The starting design is a nanobody that sits across the helices and loops of its target, the stage 0 sporulation protein A homolog from Bacillota.

Target: MRKILIADDEISLRFLISETLDDDDSEIYQAKDGQEALELVYEKKPDLLILDVMMPKLTGYEVIEKLGTDKGNMKIMLLTAKAQLSDREKAMESGADYFLTKPFSPMELLDKVDNIFQLHSKKEEEL

Starting nanobody: QVQLQESGGGLVQAGGSLRLSCAASERYLRIIDMGWFRQAPGREREFLAQISEPGAYAYYAESVKDRTTISRDNAKNTVYLEMNNLNADDTGIYFCAAFARRRGRRRSAHEYWGQGTQVTVSS

In silico complex, binder last:
């Protein structure tokens, strides 16, 4: 059972991400701000944290900093508003493992998460 | 399987507006996101706007953001595109797209496309 935590203060975006990643083999949790994100990391111990940079209470960078070594083997994907080199470099220096630039398509998000969990199988045919 | 039917295309005067609709028909898939793209002759397909369900998260290409509105009628499973202040560069085929999947089955996710509707802007 893969555990995914989505931390973003925009409720519509959290729902889009949750609907996109819905899977019987995954359990998805949501946090509305950085403090709740930090609390849920300790409570649920997710395998993947999808973490917005700009959030109330704690920014995504502050969440990563406060976790420190408690991050363990959890992967962190930052959501950033820009694909500019400076934003990417700051994300990589923060201790995040991956990043995704907003706006993104559902397929782009799904492909990225599949890469993180190494789920590279063919798509199912529909009948 | 999602089938998409665009409507509302045709000839429009420069400075005018267009209003397109796209009705989705499907039985077993959740439509998570619907959007609009366009393709001018000899050019690549260009993203315009996208809107999600249930929270109606909408976003737009920067080039059209100031004159474009996307909306959705969940009861009719229909998405709409309204674009104002049209000019000749807006001529092209406008496509509806939907991202859809089965509940609980990540690998069922697919992006579906309509056949497109022609919009021609005259001066």

Every structure and outcome here is computed, and binding has not been measured. Numbering is sequential along each chain, with no antibody scheme.

The binder's CDR2 lays Tyr57 against target Glu10, Ser12, Leu13 and Leu16, while Arg30 of CDR1 pairs with target Glu19 and Asp22. In CDR3, Phe99 rests on target Thr20, Pro106 and Met107, and arginines form salt bridges with target Asp22, Asp23 and Asp114.

What happens with glutamine in place of the binder's Pro54 and histidine in place of Arg107?

Prediction: Computed binding goes down. In CDR3, His107 gives up the arginine's contacts with target Ser121 and Glu124, and in CDR2, Gln54 loses the proline's faint touch on target Phe15 and Glu19. Either substitution could be responsible.

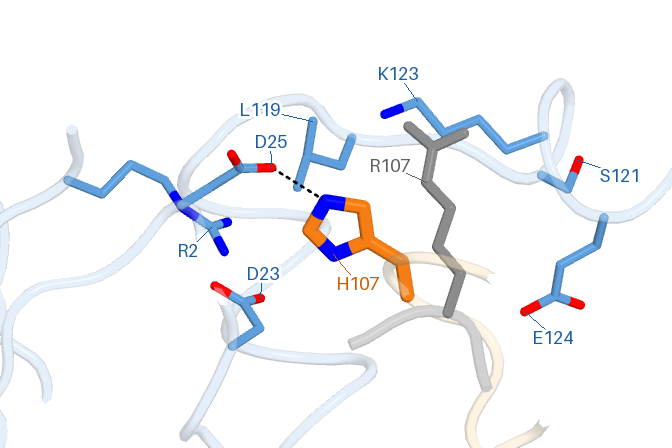
Histidine (orange) in place of Arg107 (gray), with target residues (blue) including Leu119, Ser121 and Glu124. Throughout, dashed lines are the polar contacts of just the one model drawn; the text counts only contacts that most of the models share.

How about phenylalanine in place of Leu29, with serine in place of both Gly55 and Arg101?

Prediction: A much weaker binder is expected, with no reliable placement on the target. Arg101 has a salt bridge to target Asp22 and hydrogen bonds to the nearby backbone, which short, neutral serine probably cannot reproduce. Its share of the loss is not isolated.

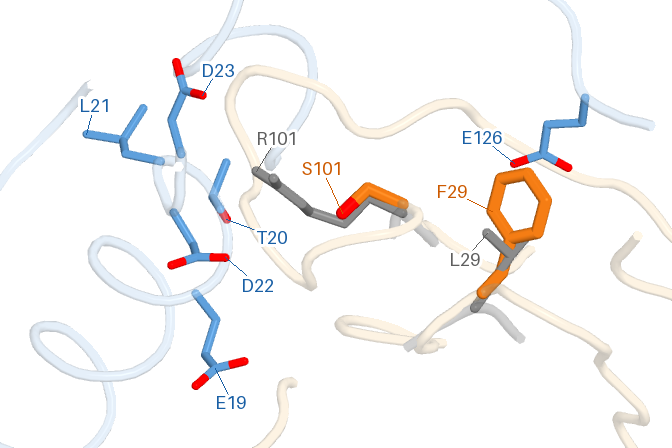
Ser101 and Phe29, overlaid on the earlier pose, with target Glu19, Thr20 and Asp22.

What of tyrosine in place of Ile32, asparagine in place of Gly55 and histidine in place of Arg101?

Prediction: This is computed to be very unfavorable, and the docking is uncertain. All three sites touch the target in the running best: Ile32 at Glu19, the Gly55 backbone at Ser12, and Arg101 at Asp22. Histidine may lack the reach and charge for that salt bridge.

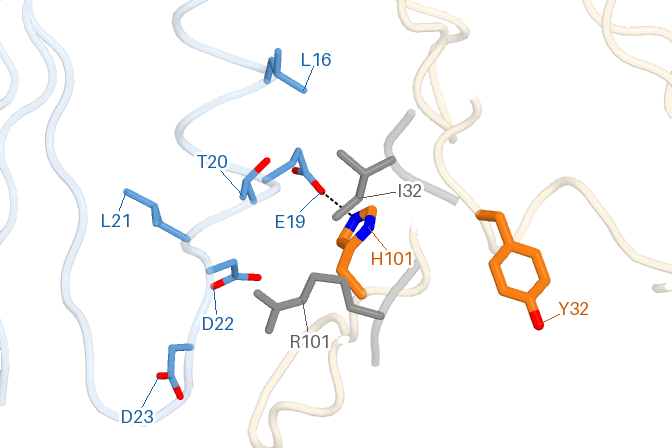
His101 and Tyr32 with target Leu16, Glu19 and Asp22.

How does a design fare with alanine in place of Gly55, arginine in place of Phe99 and isoleucine in place of Arg102?

Prediction: Computed binding drops steeply, leaving no dependable complex. One plausible cause is the charge introduced where Phe99 meets the target's nonpolar Pro106 and Met107.

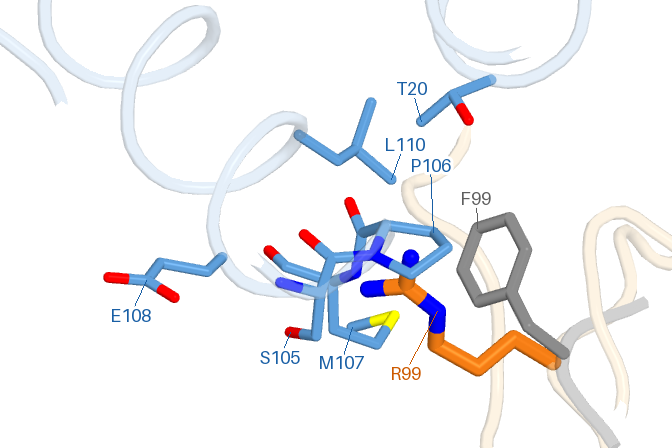
Arg99, overlaid on the earlier pose, with target Thr20, Pro106 and Met107.

What follows from phenylalanine in place of Leu29 and aspartate in place of Arg102?

Prediction: The design is expected to be a far weaker binder, and its position is unresolved. Leu29 has no stable target contact and Arg102 only grazes target Leu127, so the contacts do not explain this. The acidic target may repel the added negative charge.

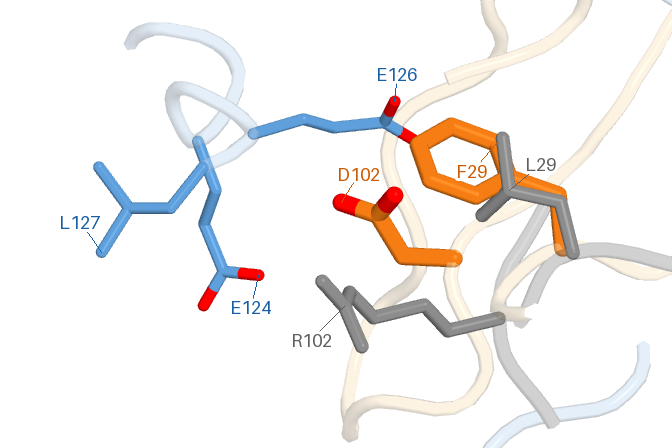
Asp102 and Phe29, overlaid on the earlier pose, with target Glu124, Glu126 and Leu127.

And leucine in place of Arg105, with proline in place of Arg107?

Prediction: The pair is computed to be strongly unfavorable, with no trustworthy pose. Both CDR3 arginines lie near target Glu124. Losing their charges may matter, as may proline's restriction of the backbone.

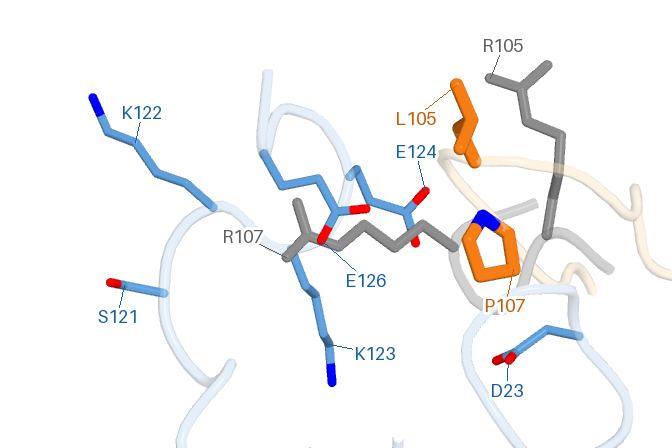
Pro107 and Leu105 with target Asp23, Ser121 and Glu124.

What does asparagine in place of Arg105 do alone?

Prediction: Computed binding goes up, and this becomes the running best. The arginine only brushes target Asp22 and Glu124, whereas Asn105 hydrogen-bonds to Glu124, and binder Arg106 gains a backbone hydrogen bond to target Asp23. A compact polar group seems to fit this part of CDR3 better.

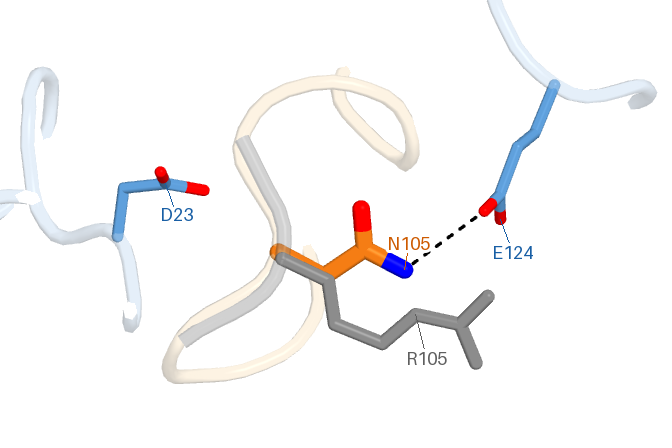
Asn105 with target Asp23 and Glu124.

With Asn105 carried forward, what about leucine in place of Gly104 and tyrosine in place of Arg106?

Prediction: A much weaker binder is expected, and no clear binding mode emerges. Tyrosine cannot keep Arg106's salt bridge to target Asp114. Leucine may also disturb the turn where Gly104's backbone bonds to target Asp22 and Asp24.

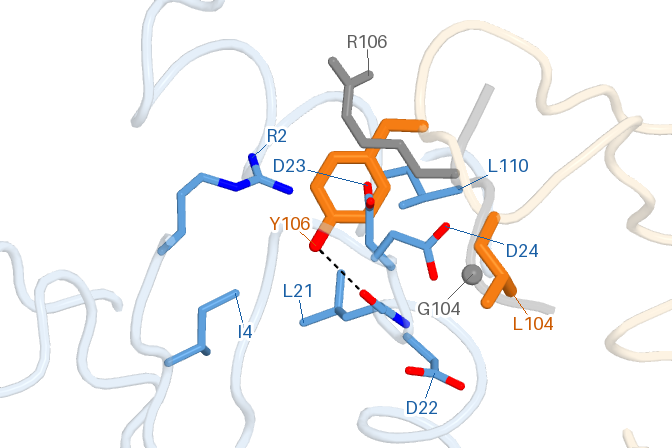
Tyr106 and Leu104 with target Asp22, Asp23 and Asp24.

Which way does binding move with threonine in place of Ile32, leucine in place of Asn105 and proline in place of Arg107?

Prediction: Computed binding goes far down, without a credible pose. Leucine cannot make Asn105's side-chain hydrogen bond to target Glu124, and proline may disrupt Arg107's backbone bond to the same residue. Thr32 could contribute too.

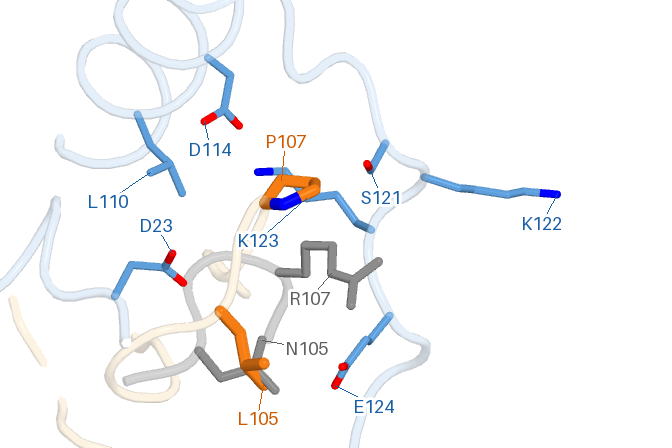
Pro107 and Leu105, overlaid on the earlier pose, with target Asp23, Ser121 and Glu124.

What comes of glutamate in place of both Ala56 and Gly104?

Prediction: These substitutions are computed to be highly unfavorable. Glu56 finds no lasting partner, while Glu104 keeps the backbone bond to target Asp24 but loses the one to Asp22. Repulsion from this run of aspartates is a likely factor.

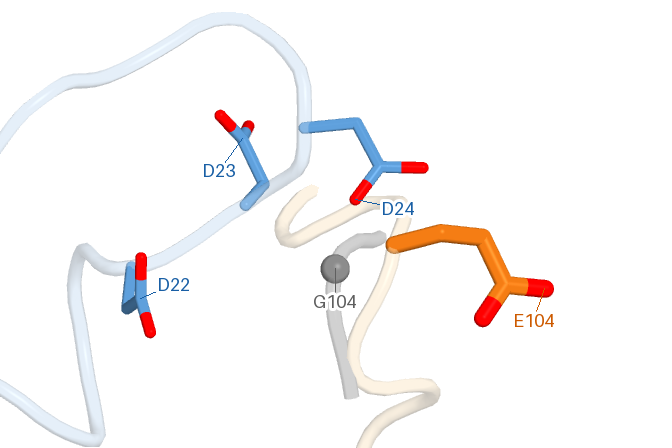
Glu104 with target Asp22, Asp23 and Asp24.

How does phenylalanine in place of Glu111 compare?

Prediction: It is expected to give a weaker binder. The ring settles on target Met107, which the glutamate hardly reaches, but binder Phe99 and Arg101 both lose contact with target Thr20. The new packing may come at the expense of neighboring CDR3 contacts.

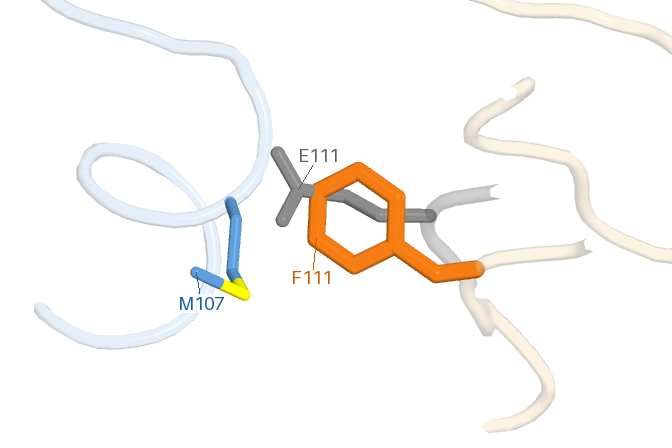
Phe111 with target Met107.

What about glutamate in place of Arg103 and histidine in place of Arg106?

Prediction: Computed binding falls sharply. His106 hydrogen-bonds to target Asp23 and Asp114, but the salt bridge is gone, and Glu103 puts an acid near target Asp22. Both substitutions plausibly reduce CDR3's attraction to this surface.

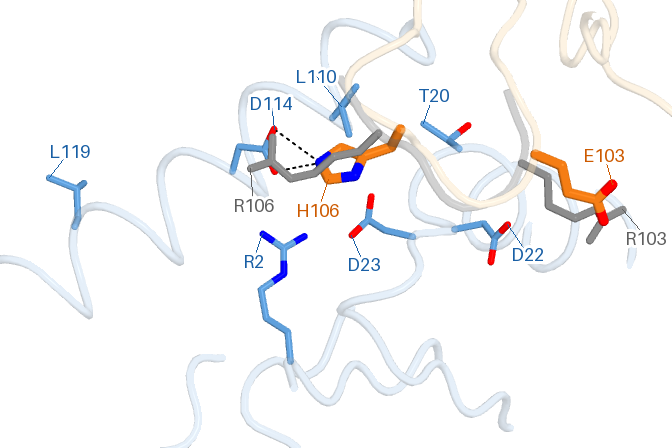
His106 and Glu103 with target Asp22, Asp23 and Asp114.

What is the effect of valine in place of Ile32 and glycine in place of Glu53?

Prediction: The pair is computed to be favorable and joins Asn105 in the running best. Val32 keeps the contact with target Glu19, and neither residue at 53 holds the target. Elsewhere, binder Phe47 and Tyr59 gain contacts with target Pro103 and Lys102, respectively. Removing bulk and a negative charge may improve the seating, though neither substitution is tested alone.

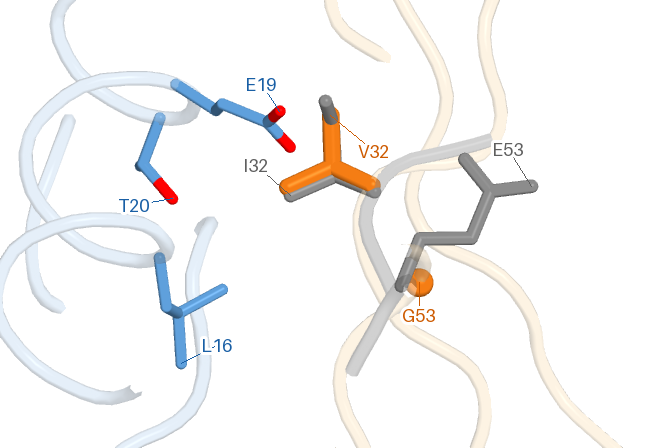
Val32 and Gly53 with target Leu16, Glu19 and Thr20.

And isoleucine in place of both Asp33 and Ser108, with tyrosine in place of His110?

Prediction: This design is expected to be a stronger binder, and all three substitutions are kept. In CDR1, Ile33 adds target Glu19 and Thr20 to the aspartate's contacts with Leu16 and Pro106. In CDR3, Ile108 reaches target Leu110, while Tyr110 gives up the histidine's hold on target Glu124 and Glu126. The nanobody shifts, bringing its framework Phe37 onto target Ser105. Better coverage of nonpolar surface probably helps, but the credit cannot be divided.

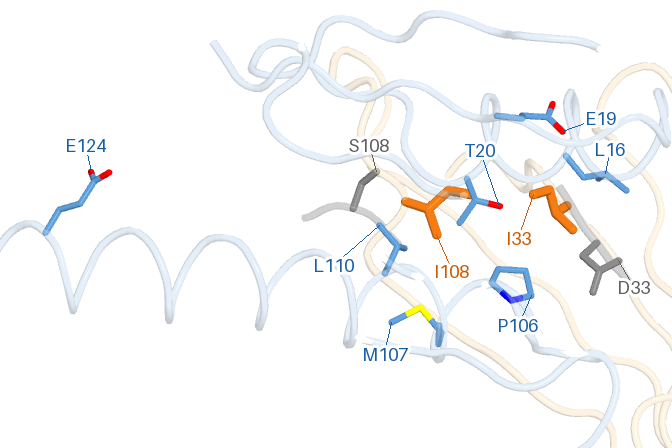
Ile33 and Ile108 with target Leu16, Pro106 and Leu110.

What does leucine in place of Tyr57 do?

Prediction: Computed binding goes down by a large margin. Tyr57 now spans target Ile11, Ser12 and Phe15, whereas leucine touches only Phe15. The broad ring appears necessary to cover this stretch of helix.

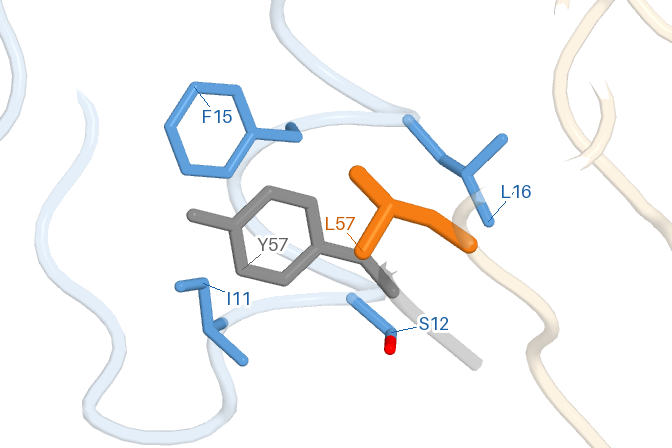
Leu57 with target Ile11, Ser12 and Phe15.

How about leucine in place of Ile33, asparagine in place of Gly53 and serine in place of Tyr57?

Prediction: The combination is computed to be very unfavorable. Leu33 retains only target Pro106, and Ser57 loses target Ile11. Asn53 lacks the backbone hydrogen bond that Gly53 makes to target Glu19 in the running best. Each loss may contribute.

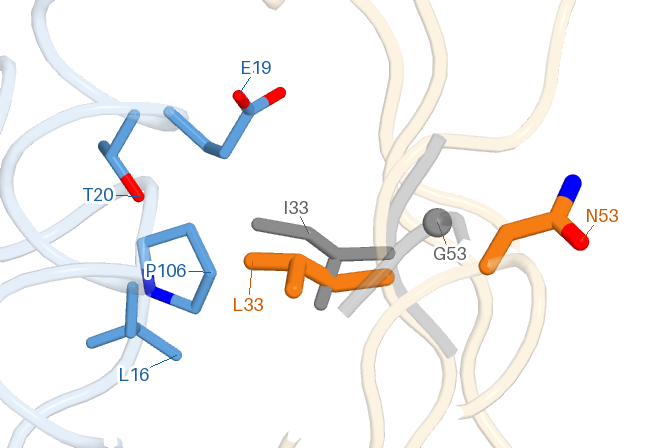
Leu33 and Asn53 with target Leu16, Glu19, Thr20 and Pro106.

The best design overall carries Val32, Ile33, Gly53, Asn105, Ile108 and Tyr110. Its interface is modelled with confidence, and it is expected to be a far stronger binder than the start.

Final nanobody: QVQLQESGGGLVQAGGSLRLSCAASERYLRIVIMGWFRQAPGREREFLAQISGPGAYAYYAESVKDRTTISRDNAKNTVYLEMNNLNADDTGIYFCAAFARRRGNRRIAYEYWGQGTQVTVSS

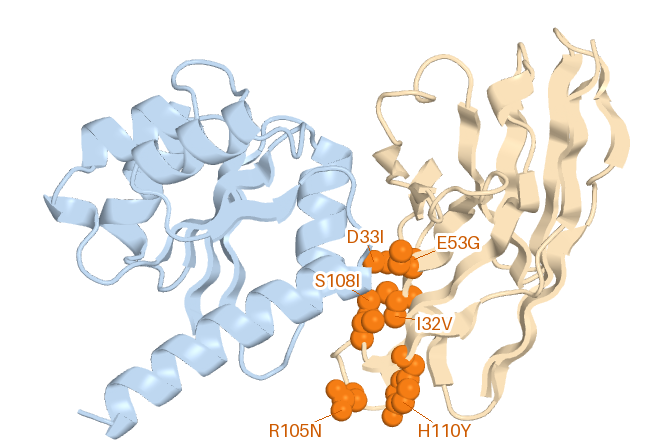
The final complex, with the target pale blue, the binder pale orange and the substituted side chains as orange spheres.

For this target, the predictions favor nonpolar binder side chains at 33, 99 and 108, covering target Leu16, Pro106, Met107 and Leu110. They favor tyrosine at 57 against the target helix around Ser12, supported by binder Tyr59 and Phe47 on target Pro103. Glycine suits binder position 53, and a small polar residue suits 105. CDR3 does best with arginines facing the target's Asp22 to Asp24 and Asp114, a role filled by Arg106 and Arg107 in the final pose.

The predictions argue against shrinking Tyr57, adding acids at binder positions 102 to 104, or placing phenylalanine at 111. Designs that replace Gly55, Phe99, Arg101, Arg106 or Arg107 also fare poorly, although each of those substitutions comes with others.